The target was a copper chaperone from Gammaproteobacteria: MLFTTTHPITRTMAADIVDAVHQYDPEAIVRAEFAGQNVLIDGDITVAQARAALVQAQCGPVELKDAGVPLHIQGGNTCCGQCS

The starting binder was an antibody Fv: VH: EVQLQESGPSLVKPSQTLSLTCSVTGDSITSNFWSWIRKFPGNKLEYMGYIFQLDITEYHPSLKSRISITRDTSKNQHYLQLSSVTTEDTATYYCANGGLRYWGEGTLVTVSA VL: DIVLTQSPATLSVTPGDSVSLSCRASQSVSNFLHWYQQKSHESPRLLIKYASQLLSGIPSRFSGSGSGTDFTLSINSVETEDFGMYFCQQDTSDTTTFGGGTKLEIK

Predicted complex (target, then binder):
Amino acid sequence: MLFTTTHPITRTMAADIVDAVHQYDPEAIVRAEFAGQNVLIDGDITVAQARAALVQAQCGPVELKDAGVPLHIQGGNTCCGQCS
Amino acid sequence: EVQLQESGPSLVKPSQTLSLTCSVTGDSITSNFWSWIRKFPGNKLEYMGYIFQLDITEYHPSLKSRISITRDTSKNQHYLQLSSVTTEDTATYYCANGGLRYWGEGTLVTVSA
Amino acid sequence: DIVLTQSPATLSVTPGDSVSLSCRASQSVSNFLHWYQQKSHESPRLLIKYASQLLSGIPSRFSGSGSGTDFTLSINSVETEDFGMYFCQQDTSDTTTFGGGTKLEIK
């Protein structure tokens, strides 16, 4: 999952993000782009849980840029009504 | 509860390499990032650098040519090496977690001929 | 580097007094400023993060305020265990630096 923050990520924010994400999956990989606004989260954690972790870490408003590809869902489905 | 403790020699000669160990209990060192800080005589604190997941490191620019932070996950320890020390490197050295909430007790290292 | 200037360097007070410690940044750090206490023979203790957020377990007589370049740590009714050094620390995206400290001592 890739999120963007409204504020550049600091070391204190990154530590808070790691702690919050690891409450859902202690083995999750968290990559915070210091001086940047990108947070990559890879683990056994839903988009809703990852967003809650980022809110708990006080990242401010965040935007989901890439949820990943749900392989068994997207392989057989079309997108919205215009994509049928 | 996370606990950190520094260990290593208290006296180092100029031009030698200072080597310190941080032992961590109450958390896995693979789960977060870990920092080294030093306090000079006169109460001046300097953030030296950190080690993160996948052995990613970042160092204070003034130390980059002579600092190394490493870890051994099987021992739950991380390490500081500072090469080519001078008397200006005399300080109390602390290890801490990435958010600087949990600190070790500190160890005074004196650099003296 | 962002320079943090703490004032006064030493503050002598009697228990029960209320005090304010100043930290000024050479350029804006937004609210990315944190406060530490260090008593004699102890390691630093994080009191406040993000200028005003009191950590769990820290007495409510401690509070923080400010943003940008001017920050204040306030202690309402100083107790004997509060004497020691106080440091501010900024960690904006590129750097981490500490102020020079304020010594809070008994009058």

Numbering ran sequentially along each chain. I will mark antibody residues VH or VL, so any residue without that mark is the target's.

The site centred on a target helix carrying Arg11, Thr12, Met13 and Asp16, with Thr10 just before it. Nearby lay a strand bearing Val30 and Arg31, and loops bearing Glu27, Phe34 and Gln58. At the start, VL met the stretch from Thr10 to Asp16, while VH covered Arg11 and reached across to the strand. Every structure and binding effect here was a computed estimate that only experiments could confirm.

We began with aspartate in place of VH Ser31, in CDR-H1, and the modelled interface deteriorated. The serine had hydrogen-bonded to His22 through its backbone, whereas the mutant could not be placed reliably on the target. Contacts therefore offered no explanation, though a negative charge near Glu27 may have been unwelcome. The starting antibody remained the working design.

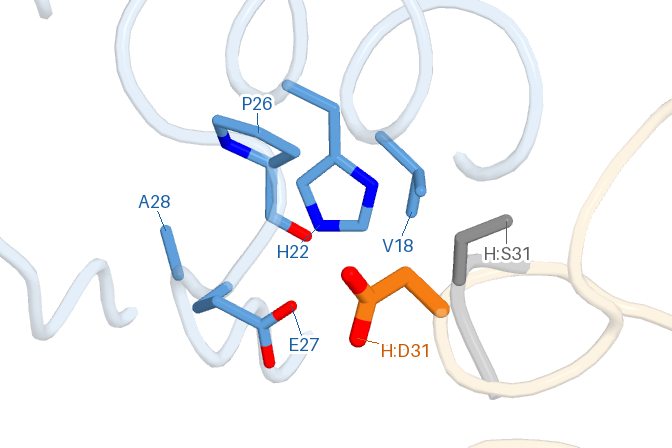
Aspartate in place of VH Ser31, overlaid on the earlier pose near His22 and Glu27, with the old side chain gray, the new one orange and target residues blue. Each close-up shows one of several predicted models, with close polar atoms joined by dashes; the description keeps to bonds found in a majority of the models.

Isoleucine in place of VH Tyr50, together with leucine in place of VL Thr92, made the modelled interface deteriorate sharply. The CDR-H2 tyrosine had rested against Arg11 and Phe34, while the CDR-L3 threonine only grazed Thr10. No dependable pose emerged. Losing a flat ring beside an arginine was the likelier cause, but the replacements were not tested apart.

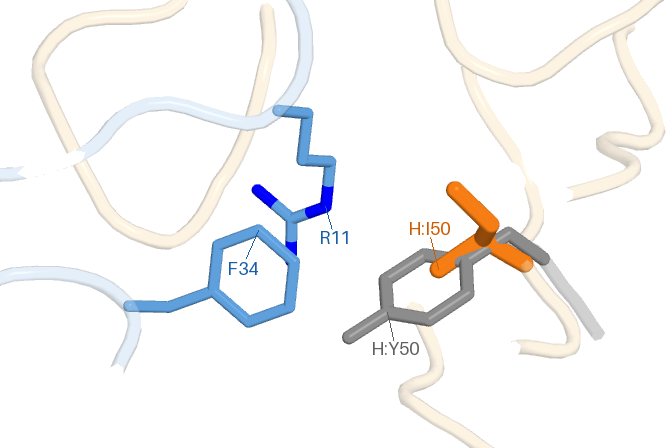
Isoleucine in place of VH Tyr50, with Arg11 and Phe34.

The next mutant had phenylalanine in place of VL Tyr50 and leucine in place of VL Thr95. Again the modelled interface deteriorated greatly, and the pose was uncertain. This tyrosine, in CDR-L2, had lain against Thr12 and Met13 and hydrogen-bonded to Asp16 and the Met13 backbone; the threonine had merely brushed Arg11. Phenylalanine lacks the hydroxyl, which may have mattered, although the leucine could have contributed.

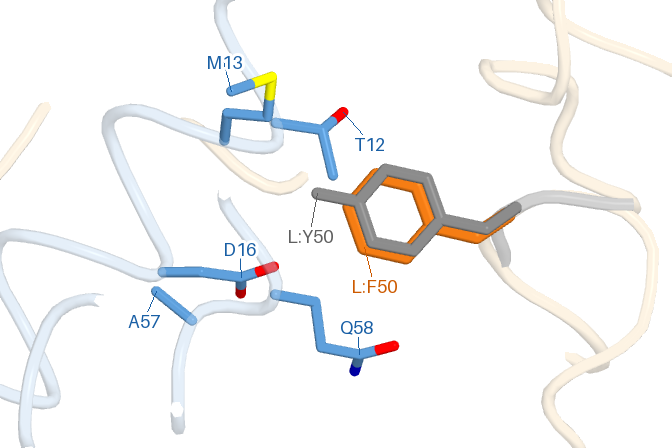
Phenylalanine in place of VL Tyr50, overlaid on the earlier pose beside Thr12, Met13 and Asp16.

With glutamine in place of VL Phe32, in CDR-L1, the modelled interface improved. The ring had leaned on Thr10 and Met13. Glutamine gave up Met13 but stayed against Thr10 and hydrogen-bonded to it, suggesting that this polar loop residue preferred a polar partner. This mutant became the working design.

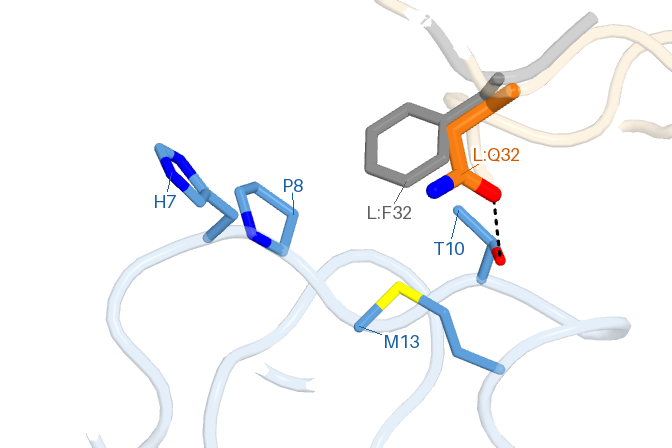
Glutamine in place of VL Phe32, with Thr10 and Met13.

Then came glycine in place of VL Gln32 and phenylalanine in place of VL Tyr50. The modelled interface deteriorated severely, leaving no trustworthy pose. Glycine had no side chain to offer Thr10, and phenylalanine no hydroxyl for Asp16 or the Met13 backbone. Either loss could have been responsible, and neither replacement was kept.

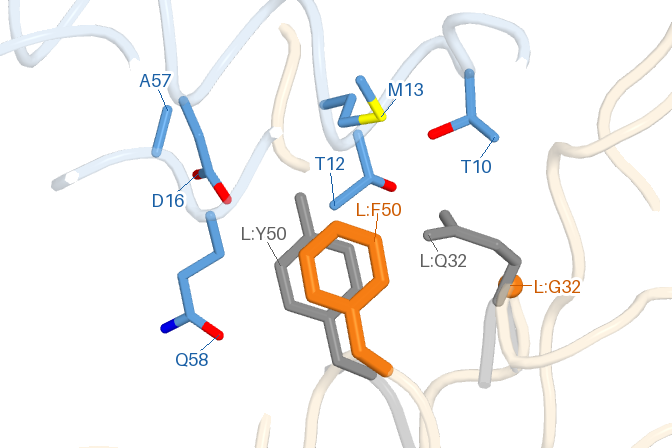
Glycine in place of VL Gln32 and phenylalanine in place of VL Tyr50, with Thr10, Met13 and Asp16.

Arginine in place of VH Asn32, in CDR-H1, left the modelled interface about as good as before. The asparagine had only skimmed Val18 and Asp19. The arginine formed a salt bridge with Asp42, but in a different pose, so this was no simple addition to the existing contacts. The working design stayed as it was.

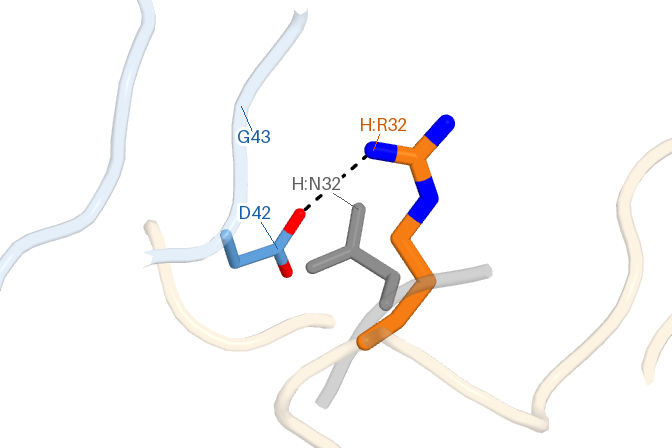
Arginine in place of VH Asn32, near Asp42 and Gly43, with the earlier binder overlaid on the new pose.

Leucine in place of VH Gly98 was paired with phenylalanine in place of VL Gln32, and the modelled interface deteriorated. In CDR-H3, the glycine's backbone hydrogen bond to Arg11 gave way to leucine packing against Arg11 and Phe34. The restored ring touched Thr10 and Met13 without the glutamine's hydrogen bond, and VH Phe33 lost Ala15. Reversing the earlier gain probably explained some of this, leaving the leucine's own effect unclear.

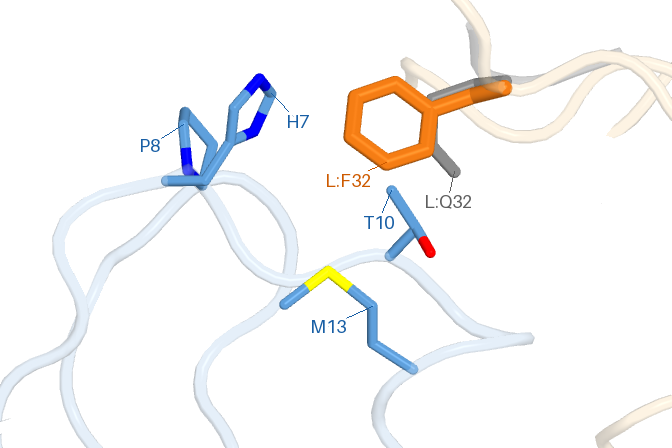
Phenylalanine in place of VL Gln32, near Thr10 and Met13, with the earlier binder overlaid on the new pose.

In CDR-H2, tryptophan in place of VH Phe52 and glutamate in place of VH Ile56 together improved the modelled interface. The phenylalanine had contacted Phe34; the larger indole also reached Ala14, Val30 and Arg31, and hydrogen-bonded to the Val30 backbone. Glutamate kept the isoleucine's packing against Arg31 and added a salt bridge. Elsewhere, VH Tyr47 and VL Thr96 gained hydrogen bonds to Arg11. Both replacements made chemical sense, though their shares could not be separated, and both entered the working design.

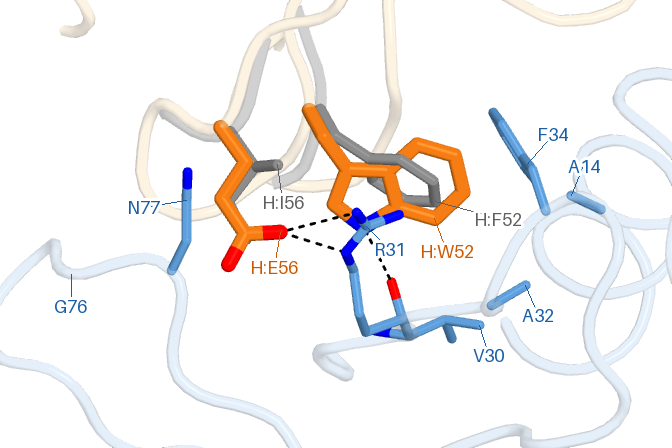
Tryptophan in place of VH Phe52 and glutamate in place of VH Ile56, near Val30, Arg31 and Phe34, with the earlier binder overlaid on the new pose.

When glutamate went in place of VH Asp27 and arginine in place of VL Tyr50, the modelled interface deteriorated. Neither acid made lasting contact with the target. The arginine formed a salt bridge with Asp16 and hydrogen bonds to Gln58 and the Ala57 backbone, but abandoned the tyrosine's hold on Thr12 and Met13. Arg11 also lost its packing with VH Phe33 and its hydrogen bond with VH Tyr47. The new polar contacts apparently could not compensate.

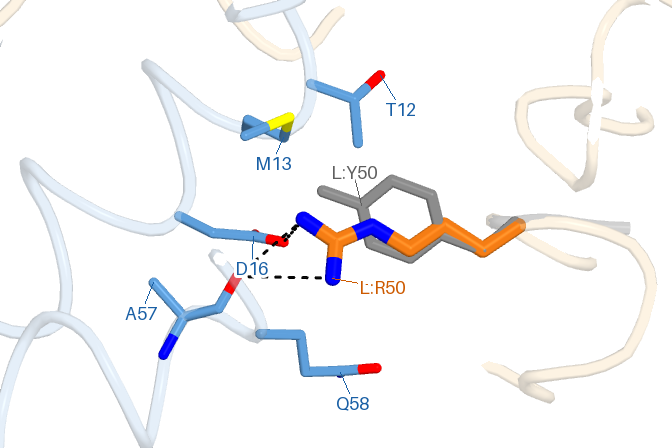
Arginine in place of VL Tyr50, with Thr12, Met13, Asp16, Ala57 and Gln58.

Leucine in place of VH Phe33, in CDR-H1, caused the modelled interface to deteriorate. The ring had nestled among Arg11, Ala14, Ala15 and Phe34, whereas leucine made only glancing contact with Ala15, Val18 and Phe34. VH Trp52 lost its bond to Val30, and VL Asp91 its packing against Arg11. Hydrophobicity alone seemed insufficient here; the ring's breadth probably counted.

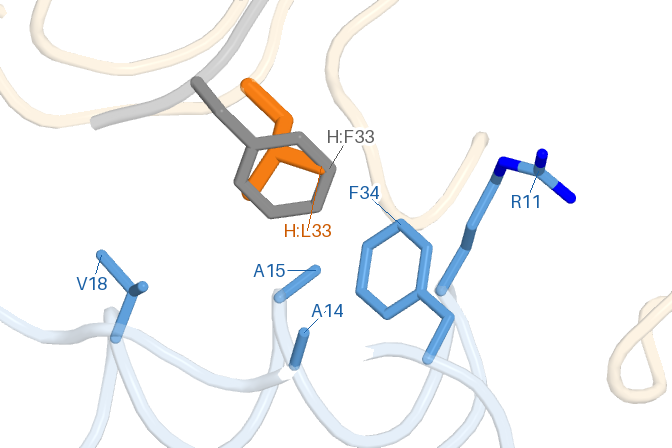
Leucine in place of VH Phe33, with Arg11, Ala14, Ala15 and Phe34.

Another mutant combined arginine in place of VL Tyr50 with leucine in place of VL Asp91. Its modelled interface deteriorated drastically, and no credible pose was found. The CDR-L3 aspartate had lain against Arg11 and hydrogen-bonded to both the side chain and backbone of Thr12, which a leucine side chain cannot do. Since the earlier mutant with this arginine had suffered less, losing the aspartate probably added to the damage.

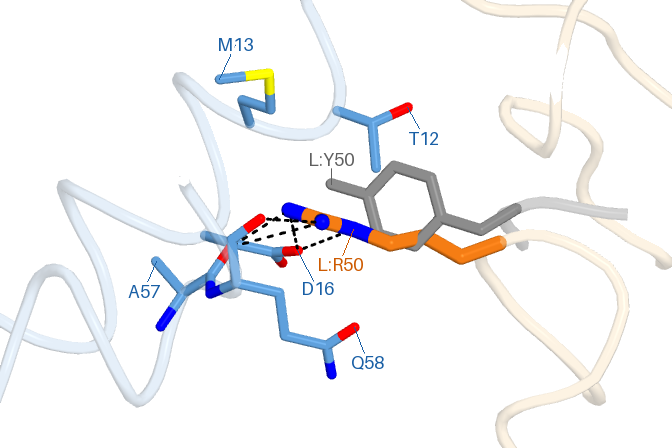
Arginine in place of VL Tyr50, with Thr12, Met13 and Asp16.

With asparagine in place of VH Ser31 and phenylalanine in place of VH Leu54, the modelled interface improved. The serine had by now only brushed Val18, His22 and Pro26, while the neutral asparagine hydrogen-bonded to the Glu27 backbone. In CDR-H2, the leucine's packing against Leu71 gave way to a faint touch on Arg31, and VH Tyr47 lost its bond to Arg11. These mixed changes did not clearly explain the gain. Both replacements joined the working design.

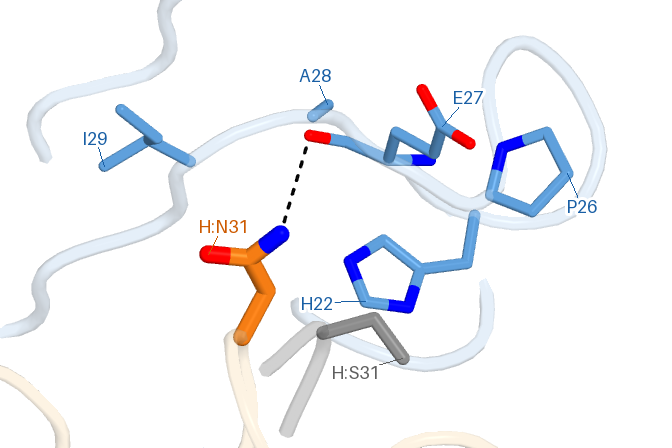
Asparagine in place of VH Ser31, with His22, Pro26 and Glu27.

Methionine in place of VH Phe33, alongside threonine in place of VL Asp91, brought a steep deterioration in the modelled interface. Methionine kept Arg11 and Phe34 but missed Ala14 and Ala15. Threonine touched Thr12 without the aspartate's hydrogen bonds or its contact with Arg11. The bonds from VL His34 to Thr12 and from VL Thr96 to Arg11 also vanished, suggesting that contacts around this helix depended on one another.

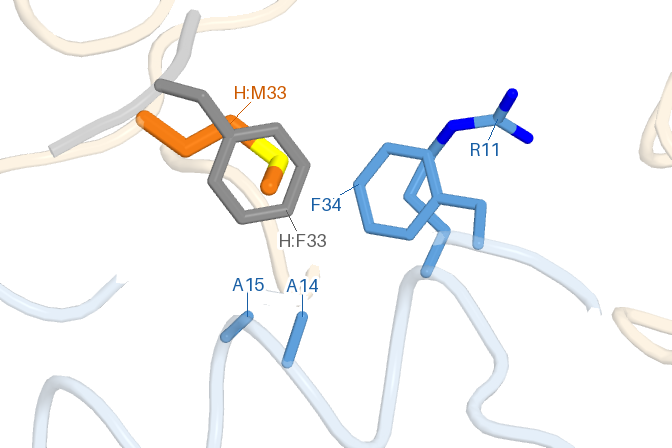
Methionine in place of VH Phe33, with Arg11, Ala14, Ala15 and Phe34.

For leucine in place of VH Asn31 and lysine in place of VH Asn32, the modelled interface held roughly steady. Leucine traded the hydrogen bond to Glu27 for packing against it. Lysine turned a light touch on Val18 into packing against Val18 and His22, plus a salt bridge with Asp19. Gains and losses may have cancelled, or this edge may have mattered little. The working design was unchanged.

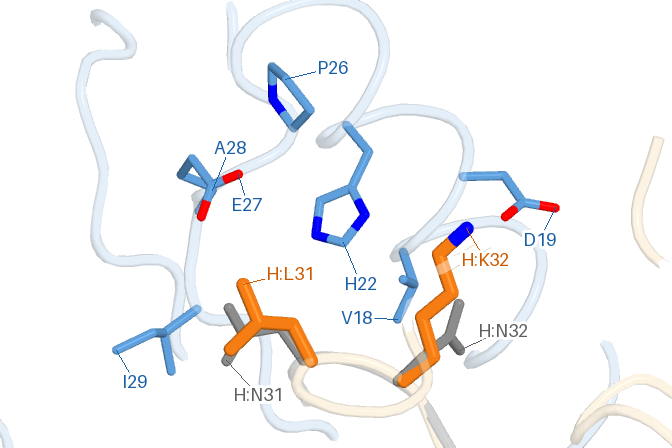
Leucine in place of VH Asn31 and lysine in place of VH Asn32, with Val18, Asp19, His22 and Glu27.

Aspartate in place of VL Lys49, with proline in place of VL Thr92, made the modelled interface deteriorate markedly. The framework lysine had formed a salt bridge with Asp16, and now like charges faced each other. Proline, like threonine, scarcely reached Thr10. Hydrogen bonds from VL to Thr12, Met13 and Gln58 disappeared, despite new VH contacts with Val18 and Asp19. Repulsion was the plausible cause, though proline might also have distorted CDR-L3.

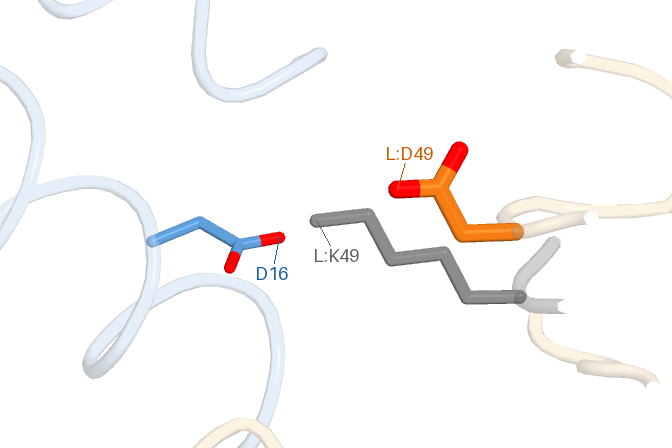
Aspartate in place of VL Lys49, with Asp16.

The best design overall therefore carried VH Asn31, Trp52, Phe54 and Glu56, along with VL Gln32. Its modelled interface was far better than the starting one, though predicted with only moderate confidence.

Its sequence was: VH: EVQLQESGPSLVKPSQTLSLTCSVTGDSITNNFWSWIRKFPGNKLEYMGYIWQFDETEYHPSLKSRISITRDTSKNQHYLQLSSVTTEDTATYYCANGGLRYWGEGTLVTVSA VL: DIVLTQSPATLSVTPGDSVSLSCRASQSVSNQLHWYQQKSHESPRLLIKYASQLLSGIPSRFSGSGSGTDFTLSINSVETEDFGMYFCQQDTSDTTTFGGGTKLEIK

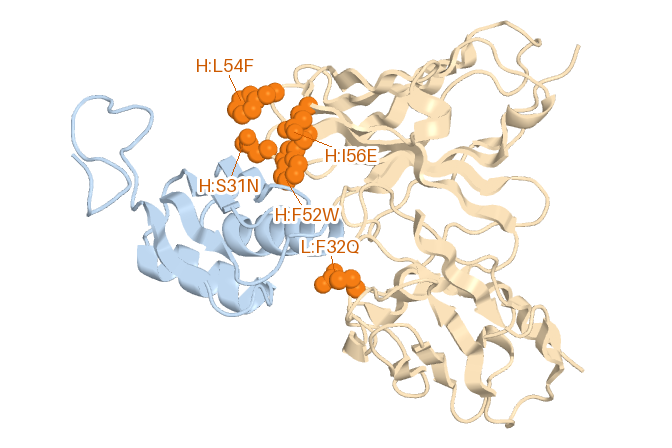
The whole final complex, with the target pale blue, the binder pale orange and side chains that differ from the start as orange spheres.

So what did this target want? The predictions favored aromatic rings at VH 33 and VH 50 against Arg11 and Phe34, and polar partners at the start of the helix: VL Gln32 for Thr10, and VL Asp91 and VL His34 for Thr12. Around Asp16 they favored a positive charge at VL 49 and tyrosine at VL 50, which supplied both packing and hydrogen bonds. Along the strand they favored VH Trp52 together with VH Glu56, a broad ring and an acid facing Arg31. VH Asn31 and VH Phe54 were likewise supported only as a pair.

The predictions argued against trading the central rings for aliphatic side chains, removing hydrogen-bonding groups near Thr12 and Asp16, or putting an acid at VH 31 or VL 49, although much of that evidence came from paired replacements. A new salt bridge did not by itself guarantee a better modelled interface; the favored designs added contacts while preserving the hold on the helix.